The target is a DUF3828 domain-containing protein from Nitrospinaceae, possibly a single domain of it: MTFHHPVSKLILLTACLALPPLMTSGCTNAPEKHLEQLNKIIKIYNNAFESKSTTGGSKYVTEEKRKDYLIDYAEIQERVSFNESQILDFQYLKDGETVPLDVKDPEKEFNEARILMRYKILTKPSVTLKTIIIEQHWTYDGVMWLLDPDLKPFLQ

The starting design is a 65-residue minibinder: SRSGFNVERLIERGIDPEALLQYFLNKGDDEGTEATMENAPPSSKAIVEKYRPIYEKLKAARAAQ

Folding the sequences together gives this model.
């Protein structure tokens, strides 16, 4: 009876210490798949945008539009309340042509994505909840995924 | 090229036809606009008829350019 308690605790601690490599294991040292990279960036961007973080995910916006993005986002931070957001659909493209990403070819090359978003929002001075649909247009520049923003629909 | 978004499925999921029409009209996406009008549920018929003349005016204006 007493032999099981100490060994069980040591085995559990050893197993917990063995688990840290799951975050940095050799199997995860390879570059993330292109689609997984995009999906991670979209999730991070959406969280930053909807939580009204200081810069609202502006580091993912194309450099030439970043200043105008921040001007519009400052107004969104003041006027817009996010009630709900949802990703509705995806379209993936290579050089302007739609490419399907399915179970047969999940790593098919693409360099552009259109993400259809639905938001339920309040935009001051209105007190009426409204639904808007926004496209997020993402382009891979050879190094990272960048957003071509359209924030005007939030502000009407 | 091809329509990227599955409008029929979006409507089946209960996505608001008016919000879809506003999006597609703003993009100038005639295929998406027409698919939304065609697939909108009967309860949204008044919304479709509200936007039809707006759509036809926009389409005619583009054709005249």
């Amino acid at each position: 009876m007493t032999f099981h308690h100490p060994v069980s605790k040591l085995i559990l601690l050893t197993a917990c210490l063995a688990l840290p490599p799951l975050m940095t294991s050799g199997c995860t040292n390879a570059p993330e798949k292109h689609l997984e990279q995009l999906n991670k960036i979209i999730k991070i961007y959406n969280n930053a945008f909807e939580s009204k973080s200081t810069t609202g995910g502006s580091k993912y916006v194309t450099e030439e539009k970043r200043k105008d993005y921040l001007i519009d986002y400052a107004e969104i931070q003041e006027r817009v309340s996010f009630n709900e957001s949802q990703i509705l659909d995806f379209q993936y493209l290579k050089d302007g042509e739609t490419v399907p990403l399915d179970v047969k070819d999940p790593e098919k090359e693409f360099n552009e994505a259109r993400i259809l978003m639905r938001y339920k929002i309040l935009t001051k001075p209105s007190v009426t909840l409204k639904t808007i649909i926004i496209e997020q247009h993402w382009t891979y520049d050879g190094v990272m995924w960048l957003l071509d923003p359209d924030l005007k629909p939030f502000l009407q | 090229s091809r329509s990227g978004f599955n409008v029929e499925r979006l409507i089946e999921r209960g996505i608001d036809p008016e919000a879809l029409l506003q999006y597609f009209l703003n993009k100038g996406d005639d295929e998406g606009t027409e698919a939304t009008m065609e697939n909108a549920p009967p309860s949204s018929k008044a919304i479709v008829e509200k936007y039809r003349p707006i759509y036809e005016k926009l389409k005619a204006a583009r054709a005249a350019q």

The site lies on the target's strands, where nonpolar Leu88, Leu116 and Ile133 sit among charged Asp89, Arg114, Arg118 and Glu135. The binder meets it with two helices and neighbouring loops. All structures and binding effects here are predicted by computer, and none has been measured. Each design is made from, and compared with, the best one so far, called the baseline.

Q: What happens with leucine in place of Ala19, in the binder's second helix?

A: The design ties with the baseline in silico. Alanine rests against target Ile133, and the longer leucine also reaches Thr131. The extra contact brings no clear benefit, so the swap is dropped.

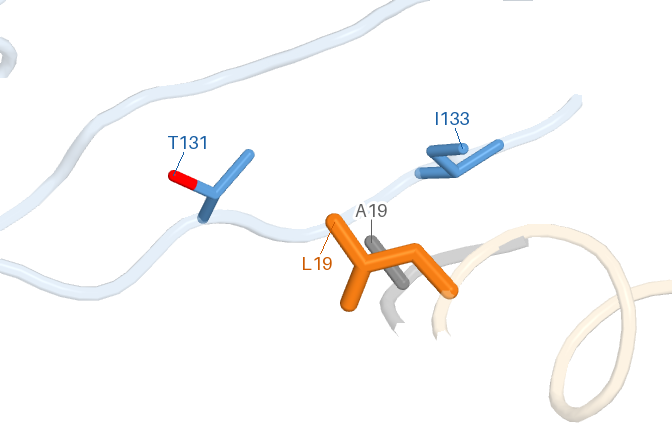
Leucine in place of Ala19 beside Thr131 and Ile133, with the old side chain gray, the new one orange and target residues blue. These views use one predicted model apiece and draw its polar contacts as dashes; the text counts only contacts that most of the models share.

Q: What about methionine in place of Leu10, in the binder's first helix, with leucine in place of its loop residue Ile15?

A: The pair brings a large predicted loss, with no reliable bound pose. Both original residues lie against target Leu88, and Ile15 also touches Arg118. The replacements are still nonpolar, so shape may matter here, but neither swap can be blamed individually.

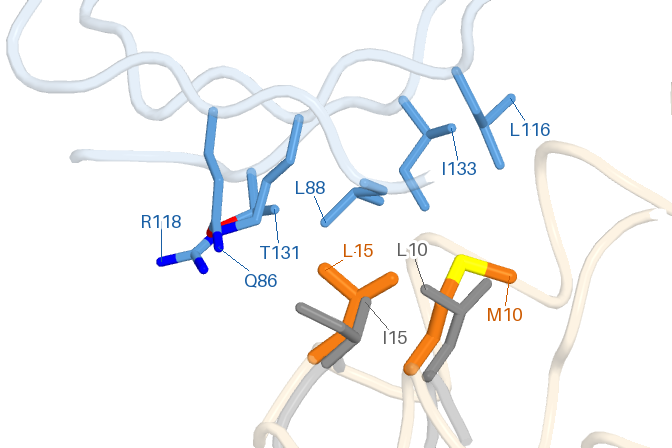
Methionine in place of Leu10 and leucine in place of Ile15, with target Leu88, Leu116 and Arg118.

Q: How does the binder fare with aspartate in place of Ala19 and glutamate in place of Lys50?

A: It underperforms in silico. Asp19 touches target Thr131 and Ile133, while position 50, in the fourth helix, makes no lasting target contact either way. The binder also loses Ile15's contact with Arg114's strand neighbour Arg118, and Tyr23's hydrogen bond to Arg114. A charge against nonpolar Ile133 is a plausible cause, though the swaps are not separated.

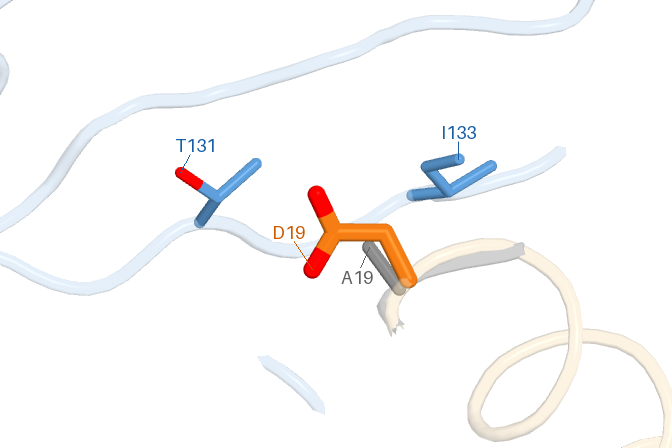
Aspartate in place of Ala19, beside target Thr131 and Ile133.

Q: What follows from serine in place of the binder's Phe5 and isoleucine in place of its Leu20?

A: A large predicted loss follows, and the binder cannot be placed with confidence. Phe5 reaches from a loop to target Asp89, Phe90, Arg114 and Leu116, a surface that little serine could hardly cover. Leu20, in the second helix, sits against Ile133, so its change of shape may also contribute.

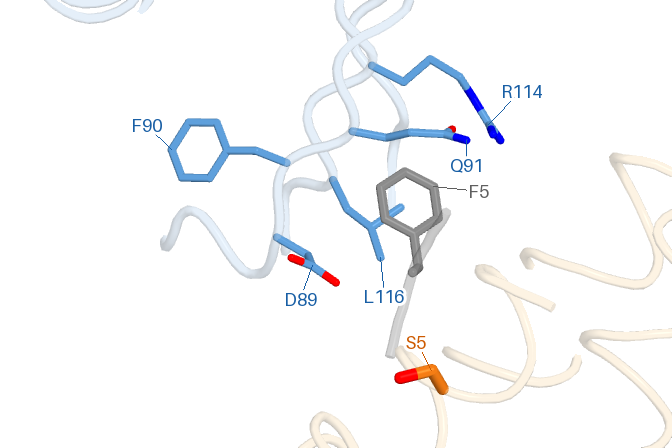
Serine in place of Phe5, overlaid on the baseline pose, with target Asp89, Phe90, Arg114 and Leu116.

Q: What does tyrosine in place of the binder's Leu10 do?

A: Predicted binding stays about level. Tyrosine keeps the contact with target Leu88, extends to Asp89 and Leu116, and hydrogen-bonds to Asp89. Binder Ser3 gains a backbone hydrogen bond to Arg114, but the bonds from Asn6 to Asp89 and from Arg13 to Leu88 disappear. These changes may cancel out, and the baseline keeps leucine.

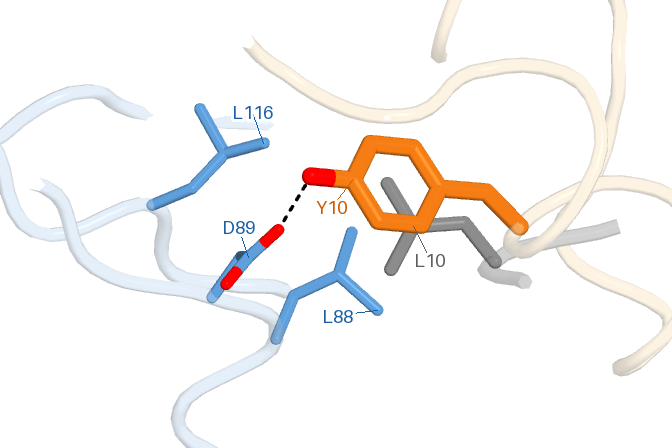
Tyrosine in place of Leu10, with target Leu88, Asp89 and Leu116.

Q: What is the effect of arginine in place of Tyr23, in the binder's second helix?

A: The design underperforms badly in silico, leaving its pose uncertain. Tyrosine lies against target Leu116, Ile133 and Glu135 and hydrogen-bonds to Arg114 and Glu135. Arginine could in principle pair with Glu135, but it lacks the ring that covers the nonpolar residues and might be repelled by Arg114.

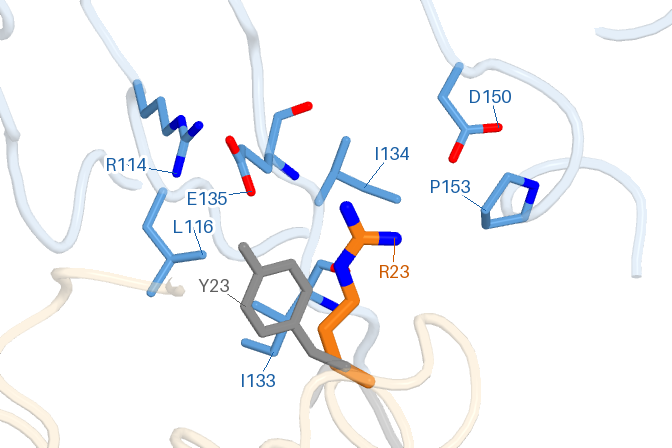
Arginine in place of Tyr23, with target Arg114, Leu116, Ile133 and Glu135.

Q: How does arginine in place of the binder's Gly4 combine with aspartate in place of Ala19?

A: The result is a predicted loss. Gly4, in a loop, only grazes the target, whereas Arg4 makes a backbone hydrogen bond to Gln91. Asp19 again meets Thr131 and Ile133, and the same Ile15 contact and Tyr23 bond vanish, along with Asn6's bond to Asp89. The repetition casts suspicion on aspartate without isolating it.

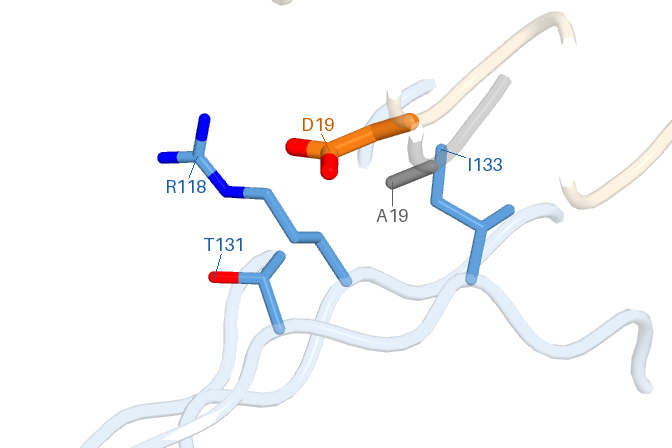
Aspartate in place of Ala19, with target Arg118, Thr131 and Ile133.

Q: What if the binder has lysine in place of Phe5 and methionine in place of Leu10?

A: The predicted loss is large, and no trustworthy pose emerges. Lysine replaces a broad ring with a thin, charged chain near target Leu116 and Arg114, while methionine alters the side chain that meets Leu88. Either could be responsible.

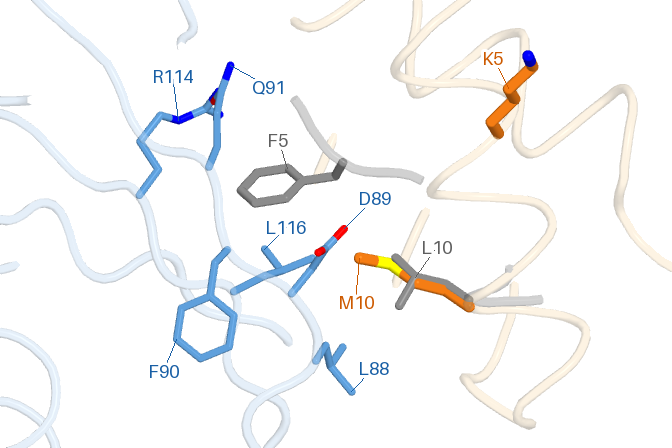
Lysine in place of Phe5 and methionine in place of Leu10, overlaid on the baseline pose, with target Leu88, Asp89, Arg114 and Leu116.

Q: How do alanine in place of Arg2 and isoleucine in place of Phe5, both loop residues of the binder, turn out?

A: In silico they underperform by a wide margin, with no dependable placement on the target. Arg2 has no persistent target contact, which makes Phe5 the likelier cause. Isoleucine is nonpolar too, but may not spread from target Phe90 to Leu116 as a flat ring does.

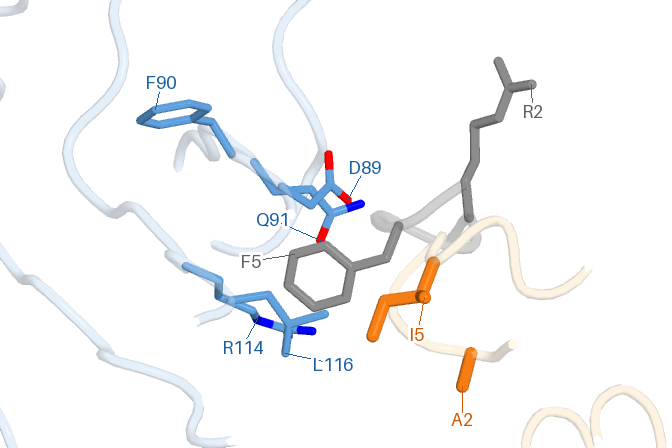
Isoleucine in place of Phe5 and alanine in place of Arg2, with target Asp89, Phe90, Arg114 and Leu116.

Q: What comes of serine in place of the binder's Leu10?

A: This single swap causes a large predicted loss and leaves the binding pose in doubt. Leucine and tyrosine both cover target Leu88 and perform alike. Serine is small and polar, suggesting that the position needs a substantial nonpolar surface.

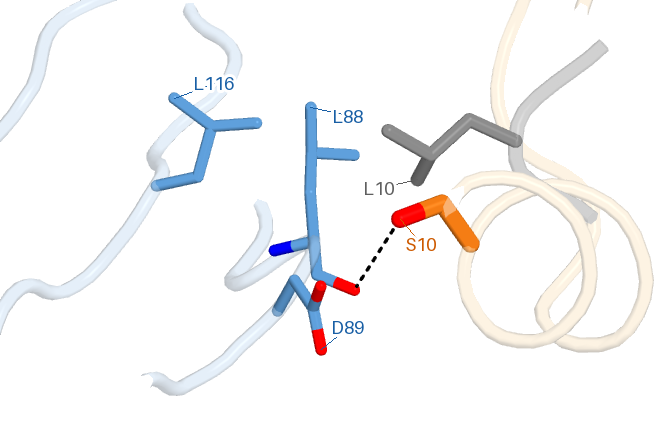
Serine in place of Leu10, with target Leu88, Asp89 and Leu116.

Q: What about isoleucine in place of Lys27, in the binder's second helix?

A: The design underperforms in silico. Lysine forms a salt bridge with target Glu135, while uncharged isoleucine finds no stable partner. Other contacts go too: binder Phe5 with Phe90, Asn6 with Asp89, and Ile15 with Arg118. The salt bridge may therefore help seat the whole binder.

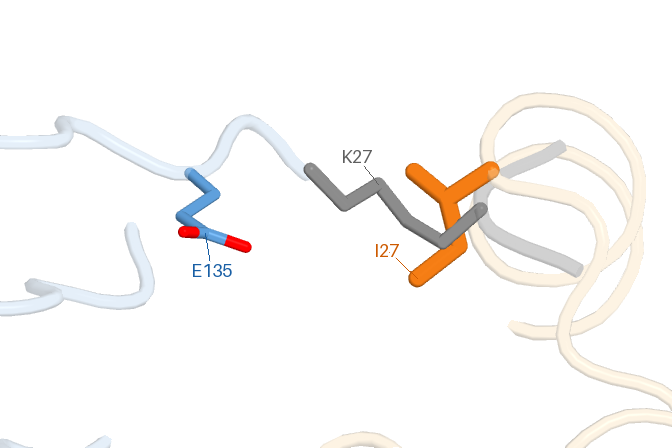
Isoleucine in place of Lys27, with target Glu135.

Q: What happens with proline in place of the binder's Ala19?

A: This is a predicted gain, and the design becomes the baseline. Proline keeps the contact with target Ile133 and adds Thr131. Leucine and aspartate reach both as well, so contacts alone do not explain the gain. Proline's compact, uncharged ring may fit more snugly or stiffen the backbone early in the helix.

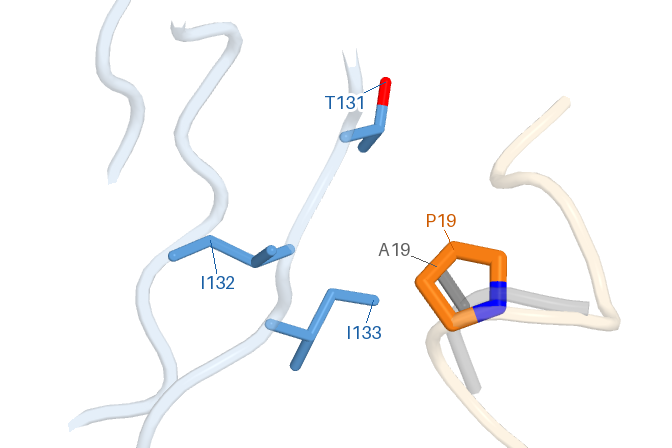
Proline in place of Ala19, with target Thr131, Ile132 and Ile133.

Q: How does the binder do with methionine in place of Phe5 and valine in place of Arg13?

A: It underperforms heavily in silico, and its position is unresolved. In this baseline Phe5 touches target Gln91 alongside its earlier partners, and Arg13, in the first helix, hydrogen-bonds to the backbone of Leu88. Methionine lacks the ring and valine cannot make that side-chain bond, but their effects are not separated.

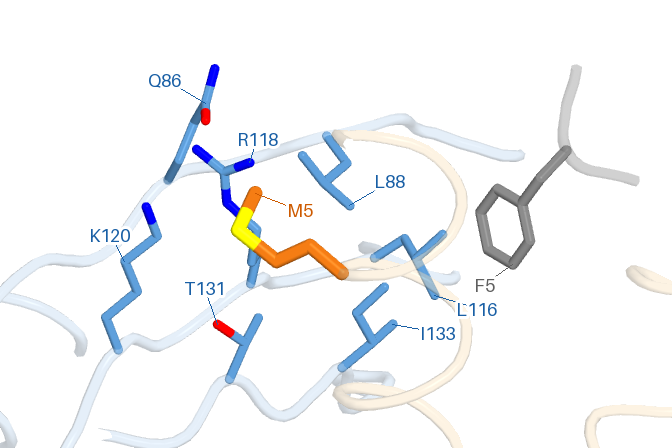
Methionine in place of Phe5, overlaid on the baseline pose, with target Leu88, Leu116 and Arg118.

Q: What results from serine in place of the binder's Asn6 and aspartate in place of Pro19?

A: The predicted loss is large, with no convincing pose. Asn6, in a loop, makes a backbone hydrogen bond to target Asp89, which serine could in principle keep. Aspartate puts a charge where proline meets Thr131 and Ile133, making it the stronger suspect.

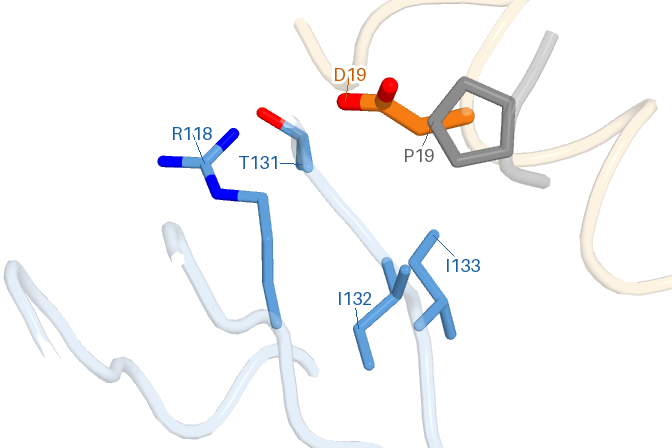
Aspartate in place of Pro19, with target Arg118, Thr131 and Ile133.

Q: What if the binder carries leucine in place of Phe5 and threonine in place of Tyr23?

A: The design greatly underperforms in silico and has no well-defined pose. Both rings that lie against target Leu116 are gone. Leucine offers less surface than phenylalanine, and threonine is probably too short for tyrosine's bonds to Arg114 and Glu135. Each swap's share is unknown.

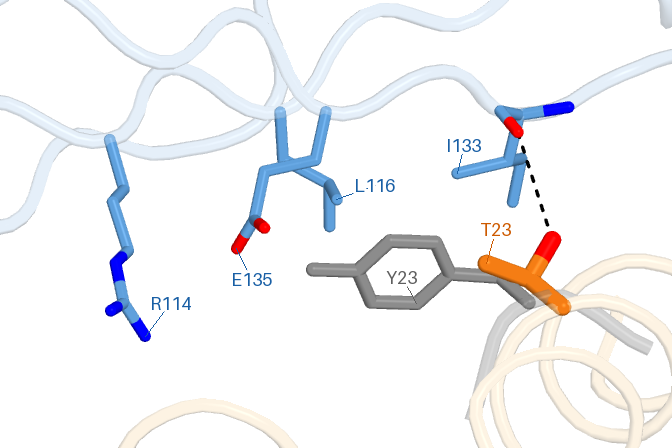
Threonine in place of Tyr23, with target Arg114, Leu116, Ile133 and Glu135.

Q: What does aspartate in place of the binder's Pro19 do alone?

A: It produces a large predicted loss. Aspartate touches target Thr131 and Ile133 just as proline does, so the contact partners give no explanation. Shielding a carboxylate from water against Ile133 is probably costly, which fits every design containing Asp19.

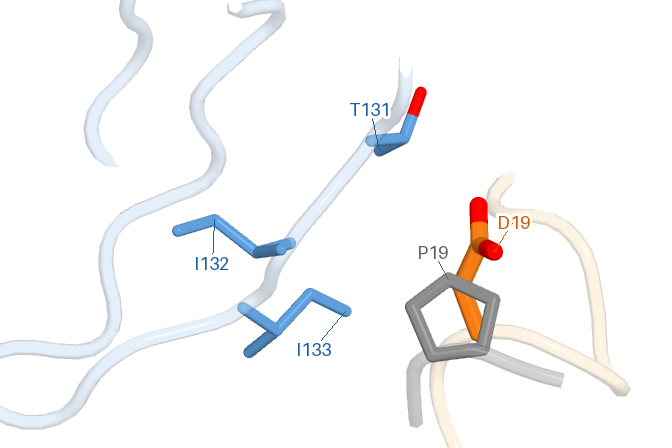
Aspartate in place of Pro19, beside target Thr131, Ile132 and Ile133.

Q: What about alanine in place of Glu8 and glutamate in place of Arg13, both in the binder's first helix?

A: The pair outperforms the baseline in silico, and both swaps are kept. Position 8 has no consistent target contact before or after, and Glu13 gives up arginine's hydrogen bond to the backbone of target Leu88. That bond is evidently dispensable here. The contacts do not account for the gain, and neither swap can claim it alone.

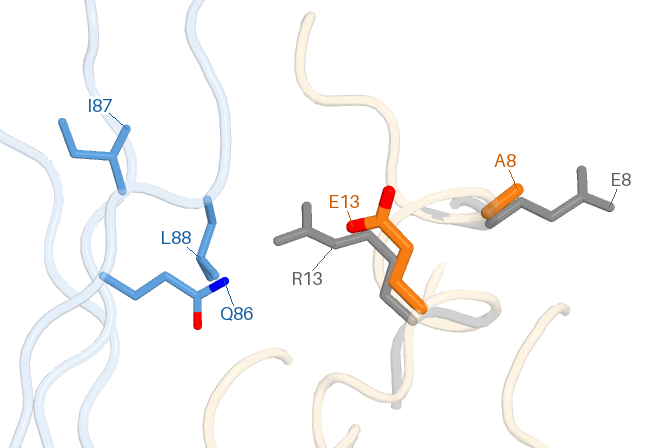
Glutamate in place of Arg13 and alanine in place of Glu8, with target Gln86, Ile87 and Leu88.

The best design overall carries Ala8, Glu13 and Pro19. It far outperforms the starting design in silico, and its interface is predicted with confidence: SRSGFNVARLIEEGIDPEPLLQYFLNKGDDEGTEATMENAPPSSKAIVEKYRPIYEKLKAARAAQ

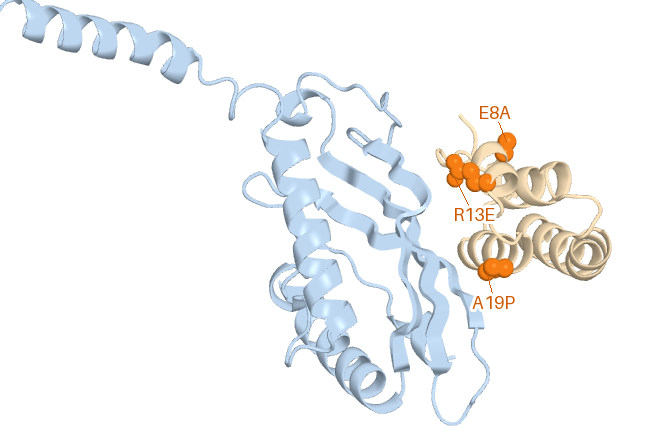
The final complex, with the target pale blue, the binder pale orange and the side chains that differ from the start as orange spheres.

The predictions favor a nonpolar centre with polar contacts around it. Binder Phe5 covers target Asp89, Phe90, Gln91, Arg114 and Leu116, while Tyr23 lies against Leu116 and Ile133 and hydrogen-bonds to Glu135. Both look best kept aromatic, although Phe5 is only ever swapped alongside another residue. Target Leu88 is covered by binder Ile15 and a bulky residue at position 10, either leucine or tyrosine. Target Ile133 is met by Leu20 and Pro19, with proline the best residue tried at 19.

At the edges, the predictions favor a positive charge at binder position 27, where lysine pairs with target Glu135. In the final model, binder Arg9 also forms a salt bridge with Asp89, and Ser3 and Asn6 make backbone hydrogen bonds to Gln91 and Asp89, respectively. The clearest things to avoid, each a predicted loss on its own, are serine at 10, aspartate at 19, arginine at 23 and isoleucine at 27.